# Changing a nanobody against an RNA-binding S4 domain-containing protein

The target is an RNA-binding S4 domain-containing protein.

Target sequence: MSTRIDAWVWSVRLFKTRSAAAEACRAGHVKLNDATVKPAQAVSVGDTVRAWVNHREYVYEVTALVSKRVGAPVARQCYIDHSPPPPSKELLSSIPQRDRGAGRPTKKERRETDRLRGRA

Starting nanobody, numbered sequentially along the chain: QVQLQESGGGLVQPGGSLRLSCAASGRNLSKYARSWFRQAPGKEREFVAVAVSSRKPPFYADSVQGRFTVSRDDAKNTVYLQMNSLKPEDTAVYYCAISQSLGDSENVDYWGQGTQVTVSA

All structures and binding outcomes here are computed predictions, and none has been measured.

## The binder's loops at the target's A64 and Q77

Problem: The first candidate is K31R/F59D/L102F. The binder's K31 rests on target V45 and its F59 on target Q77. Its L102 touches target A64 and C78 and makes a backbone hydrogen bond with L65. Do these changes improve, impair or maintain predicted binding?

Solution: They likely impair it severely. No reliable pose emerges, so contacts cannot explain the loss.

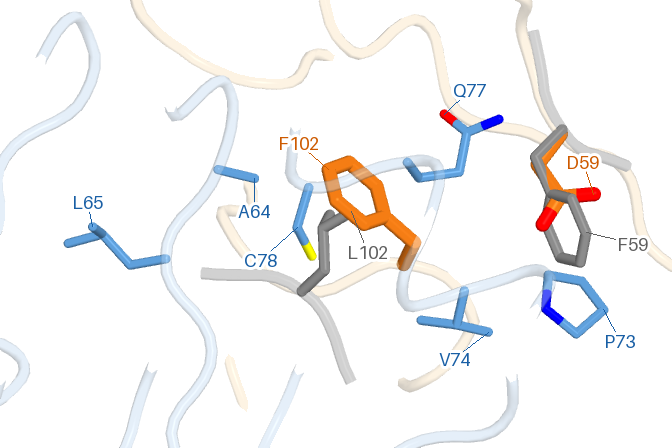
L102F and F59D on the earlier pose, with old side chains gray, new ones orange, and target residues including A64 and Q77 blue. Each close-up shows one of several predicted models, with close polar atoms joined by dashes; the description keeps to bonds found in a majority of the models.

Problem: K31R/L102S/D104N also changes the residues facing target V45 and A64, plus CDR3's D104, which grazes target K68. Can it out-bind the starting design?

Solution: No, it is predicted to fall far short, with no dependable placement. Serine may be too small and polar to replace leucine's packing, though that change is not isolated.

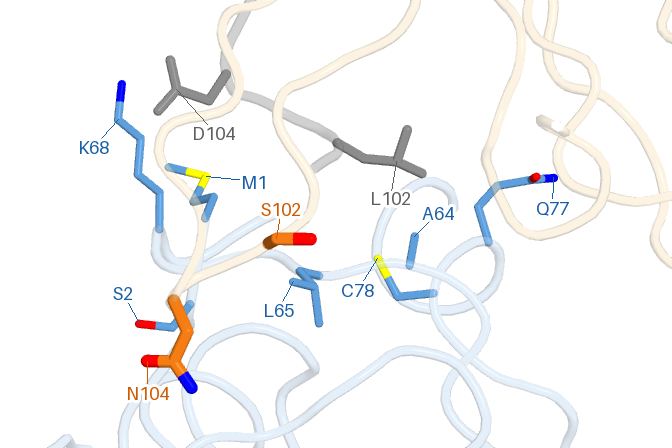
L102S and D104N on the earlier pose, near target A64, K68 and C78.

Problem: In CDR2, V52 touches target T63 and Q77, and F59 shares that glutamine. CDR3's S101 lies against target L65. Where does V52L/F59N/S101N stand relative to the start?

Solution: Far behind in predicted binding, so the starting design stays. Losing the binder's F59 ring may contribute, but the pose is too uncertain to tell.

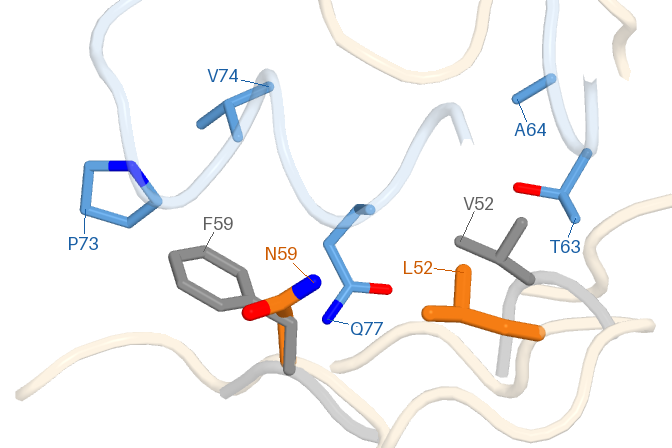
F59N and V52L on the earlier pose, beside target T63, V74 and Q77.

## CDR3 along the target's N-terminus and L65 loop

Problem: CDR1's S30 has no lasting contact with the target, while CDR3's S101 touches only target L65. Is S30T/S101Y tolerated without loss of affinity?

Solution: Yes, and predicted affinity even improves, making this the best design so far. Y101 spreads across target M1, L65, V66 and S67, and hydrogen-bonds to T3 and the backbone of S2. The binder's D104 gains a hydrogen bond to target S67. Tyrosine's broad ring and polar tip plausibly reach what serine cannot, although T30, still without steady contact, could also contribute.

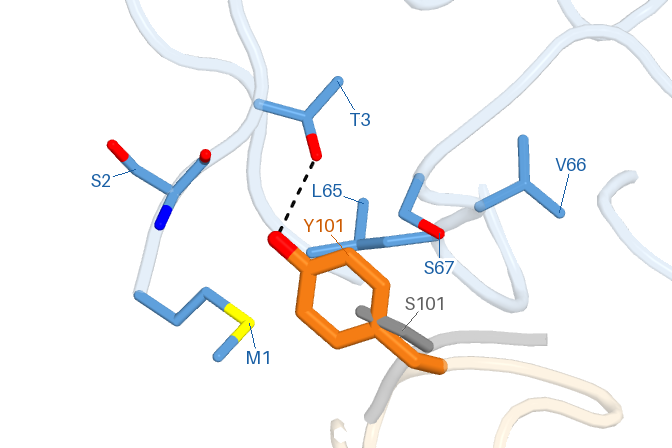
S101Y among target M1, S2, T3, L65, V66 and S67.

Problem: The binder's R55 forms a salt bridge with target E61 and leans on I80. Its D104 and N107 both hydrogen-bond to target S67, and N107 also touches target M1. Estimate whether R55N/D104E/N107E improves, impairs or maintains binding.

Solution: It likely impairs binding greatly, and the modelled complex is unreliable. One possible cause is that neutral asparagine cannot form the salt bridge.

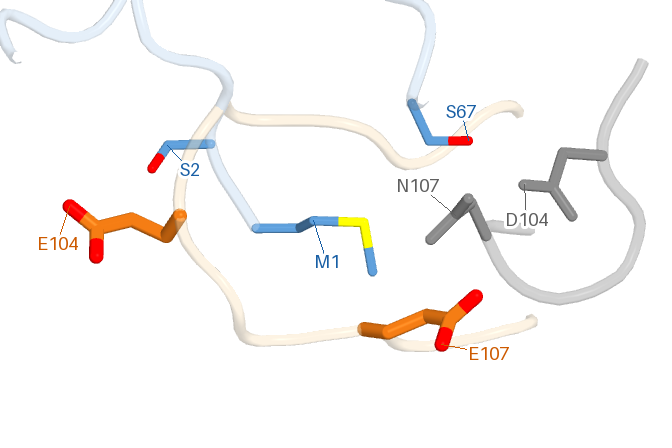
N107E and D104E on the earlier pose, near target M1, S2 and S67.

Problem: F59P/Y101Q/N107G replaces binder F59, now against target P73, V74 and Q77; Y101, which spans the target's N-terminus and L65 loop; and N107, beside target M1 and S67. Can it out-bind the best design so far?

Solution: No, the prediction puts it far short, without a convincing pose. Removing two aromatic rings probably costs packing, while proline and glycine may disturb the backbone.

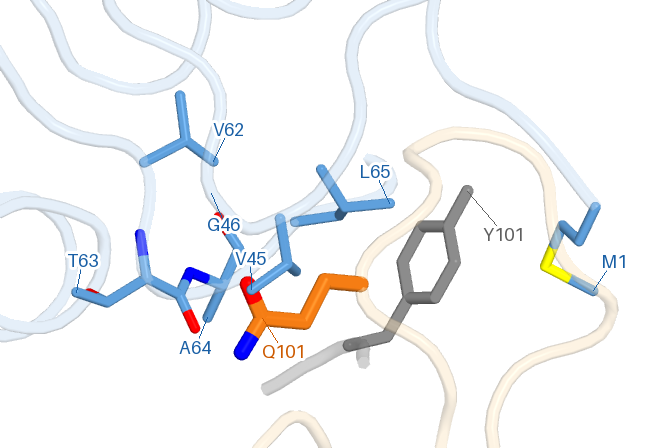
Y101Q on the earlier pose, with target M1, V45 and L65.

Problem: CDR1's A33 makes no steady contact. CDR3's Q100 touches target V45 and pairs backbones with L65, while its N107 meets target M1 and S67. Where does A33L/Q100L/N107K stand against the best design so far?

Solution: Far ahead in predicted binding, and all three changes carry forward. L33 reaches target A64, and L100 keeps the backbone bond while nestling against target V45 and L65. K107 still touches target M1 but drops the S67 hydrogen bond. Binder K31, P57 and F59 also lose contacts with target V45, Q77 and P73, respectively. Better coverage of nonpolar surface plausibly outweighs those losses, though no single change can take the credit.

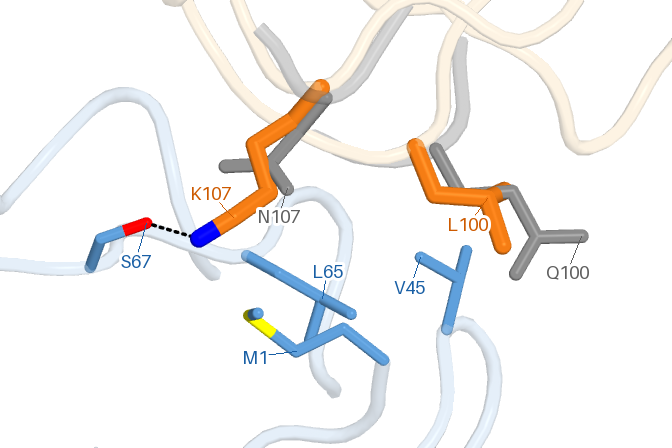
Q100L and N107K near target M1, V45, L65 and S67, with the old binder laid onto the new pose.

## Around the target's E61, T63 and V74

Problem: Binder R55 contacts target E61 and I80, binder L100 covers target V45 and L65, and CDR3's G103 has no regular partner. Is R55P/L100R/G103R tolerated without loss of affinity?

Solution: No, predicted affinity drops sharply. P55 retains target I80 but loses the salt bridge, R100 keeps its backbone bond but stops packing against target L65, and binder V52 leaves target T63. R103 does reach target V74, which apparently cannot repay a broken charge pair and a charge placed on nonpolar surface.

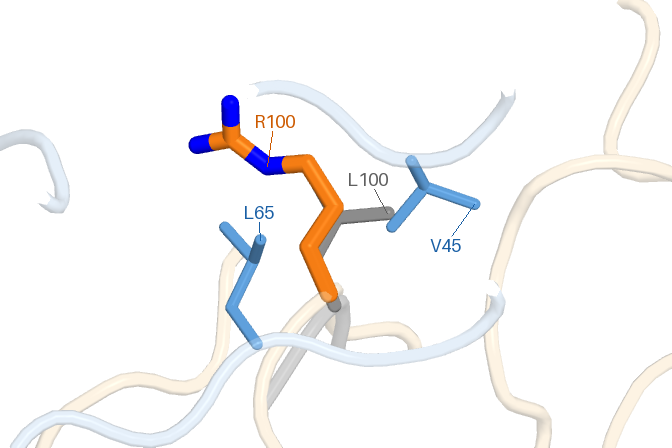
L100R beside target V45 and L65.

Problem: Neither S53 in CDR2 nor S105 in CDR3 consistently touches the target. Does S53N/S105D improve, impair or maintain binding?

Solution: It likely maintains binding, and the changes are not kept. N53 only brushes target T63 and D105 finds no steady partner, suggesting that these peripheral positions have room for polar swaps.

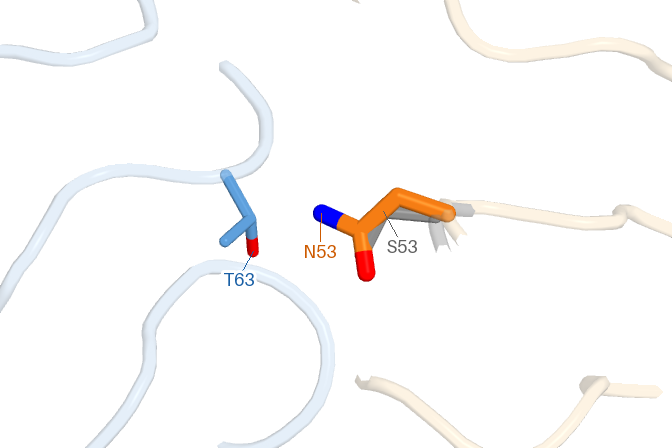
S53N beside target T63.

Problem: Binder K31 now only skims target V45. Binder L102 sits against target A64 and Q77 with its backbone bonded to L65, and its neighbor G103 has no stable contact. Can K31R/L102I/G103M out-bind the best design so far?

Solution: Yes, it is predicted to, and it takes over as the best design so far. R31 lies against target V45 and hydrogen-bonds to its backbone. I102 keeps the backbone bond and touches target V66, V74 and Q77. M103 also reaches target V74, and binder F59 regains target P73. Added hydrophobic contact with the helix may work alongside the new hydrogen bond. K31R also appears in two losing candidates, a reminder that a group's result need not apply to each member.

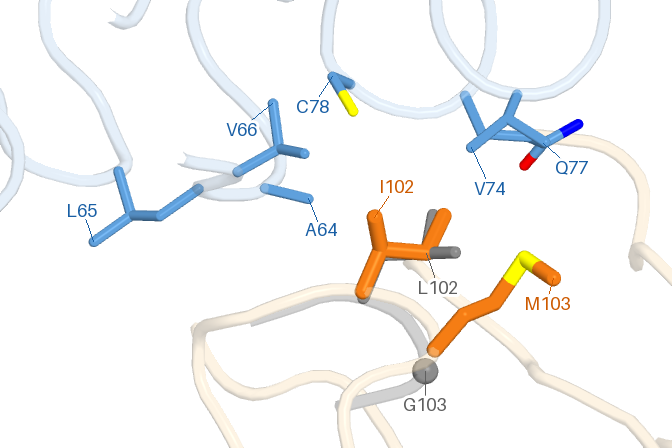
L102I and G103M with target A64, V66, V74 and Q77.

## CDR3 and its neighbors across the target's A64 to V66

Problem: Binder L33 touches target A64, and L100 covers target V45 and L65. Binder Y101 hydrogen-bonds to target T3 while resting on L65 and V66. Where does L33I/L100S/Y101N stand relative to the best design so far?

Solution: Far behind, by prediction, with no trustworthy pose. Small polar side chains at 100 and 101 probably leave the target's hydrophobic patch poorly covered.

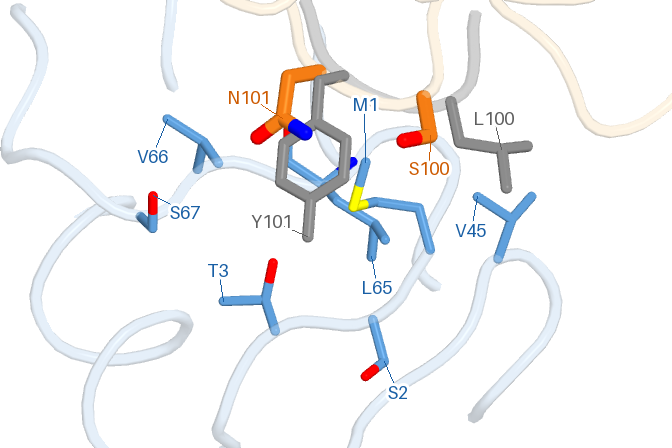
Y101N and L100S near target T3, V45, L65 and V66.

Problem: Binder S53 lacks a steady partner, while I102 contacts target V66, V74, Q77 and the L65 backbone. Is S53T/I102L tolerated without loss of affinity?

Solution: Yes, with predicted affinity about unchanged, so the design keeps S53 and I102. T53 meets target T63, and binder K56 picks up target Y79. L102 trades target V66 for C78 and retains the other contacts. The two similarly sized aliphatic side chains seem to fill this site about equally well.

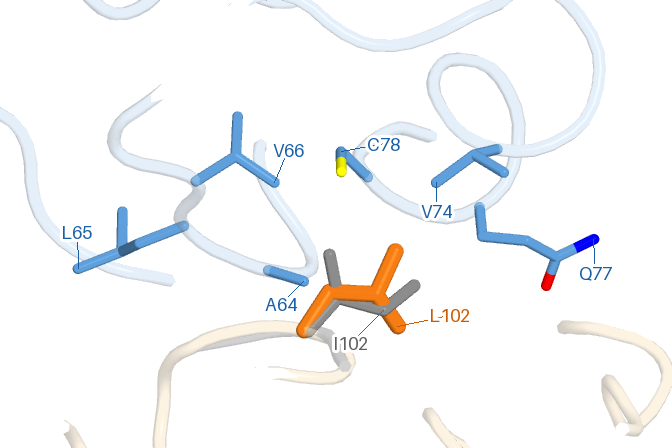
I102L among target L65, V66, V74, Q77 and C78.

Problem: L33Y/F59R/Y101M changes the leucine on target A64, the phenylalanine on target P73, V74 and Q77, and the tyrosine bonded to target T3. Estimate whether it improves, impairs or maintains binding.

Solution: It likely impairs binding badly, leaving the placement uncertain. Tyrosine may crowd position 33, arginine brings charge to a largely nonpolar patch, and methionine lacks Y101's hydroxyl. Any of these could matter.

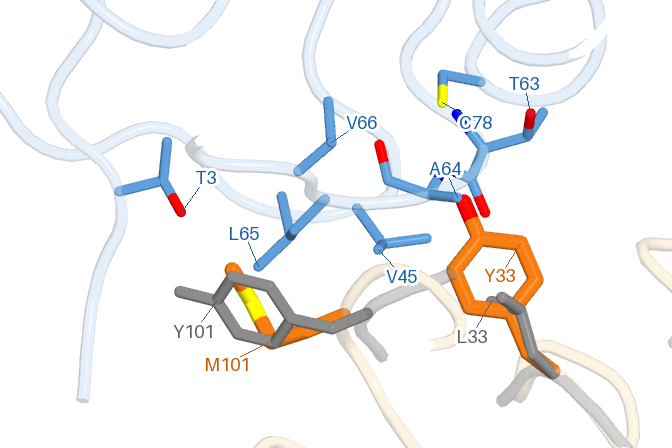
Y101M and L33Y on the earlier pose, near target T3, A64 and L65.

Problem: Binder R55 pairs with target E61 and touches I80, while binder Y101 contacts target T3, L65 and V66. Can R55K/Y101R out-bind the best design so far?

Solution: No, its computed binding falls far short. K55 still touches target I80 but loses the salt bridge despite keeping its charge. R101 hydrogen-bonds to target T3 and S67 and touches L65, but gives up V66. Lysine may lack arginine's reach and geometry, and polar bonds at 101 may not replace a ring's packing.

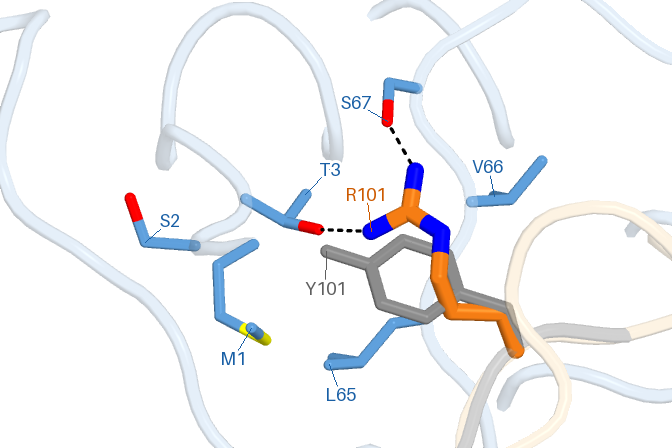
Y101R with target T3, L65, V66 and S67.

Problem: Binder F59 rests on the target's P73 to Q77 stretch, L100 on target V45 and L65, and I102 on target V66, V74 and Q77. Is F59I/L100M/I102D tolerated without loss of affinity?

Solution: No, much of the predicted affinity is lost, and no credible pose remains. Burying aspartate's charge beside the target's valines is a plausible cause, though the other changes may contribute.

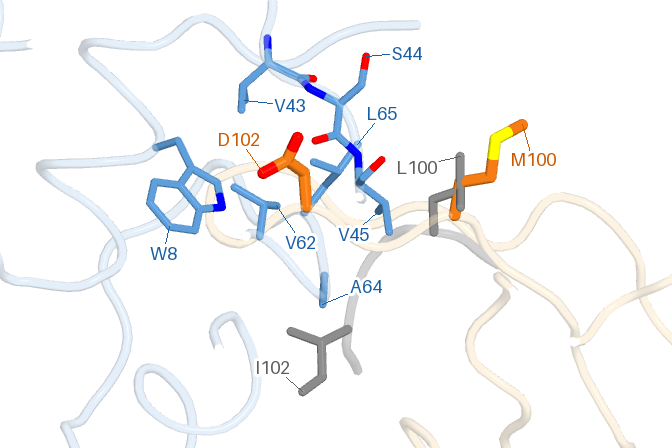
I102D and L100M on the earlier pose, with target V45, A64 and L65.

## The whole interface

The best design overall carries S30T/K31R/A33L/Q100L/S101Y/L102I/G103M/N107K. It is predicted to bind far better than the start, with a confidently modelled interface.

Final sequence: QVQLQESGGGLVQPGGSLRLSCAASGRNLTRYLRSWFRQAPGKEREFVAVAVSSRKPPFYADSVQGRFTVSRDDAKNTVYLQMNSLKPEDTAVYYCAISLYIMDSEKVDYWGQGTQVTVSA

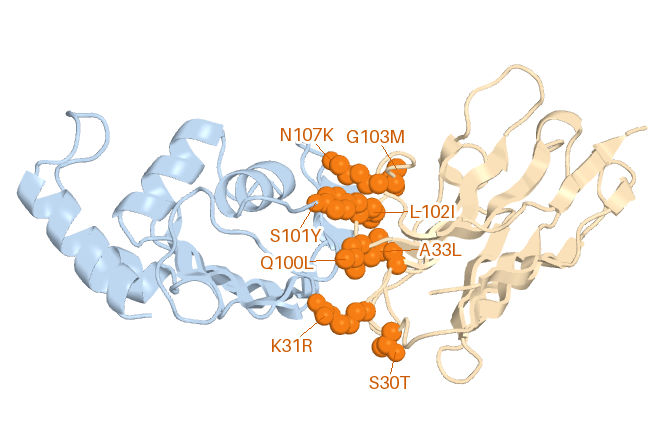
The final complex, with the target pale blue, the binder pale orange, and side chains that differ from the start as orange spheres.

The predictions favor a CDR3 that bonds to the backbone of target L65 through positions 100 and 102 and covers the surrounding nonpolar surface. That means leucine at 100, tyrosine at 101 reaching target T3, isoleucine or leucine at 102, and methionine at 103 against target V74. In CDR1, they favor R31 on target V45 and L33 on target A64.

In CDR2, every improved design retains R55 for the salt bridge to target E61, F59 against the helix, V52 on target T63 and Q77, and K56, which bonds to the backbones of target R76 and Y79 and is never varied. Binder positions 53 and 105 appear more forgiving.

Because the changes come in groups, these preferences are inferences. The predictions argue against replacing the binder's R55, even with lysine, removing its rings at 59 or 101, or putting small polar or charged side chains at 100 or 102.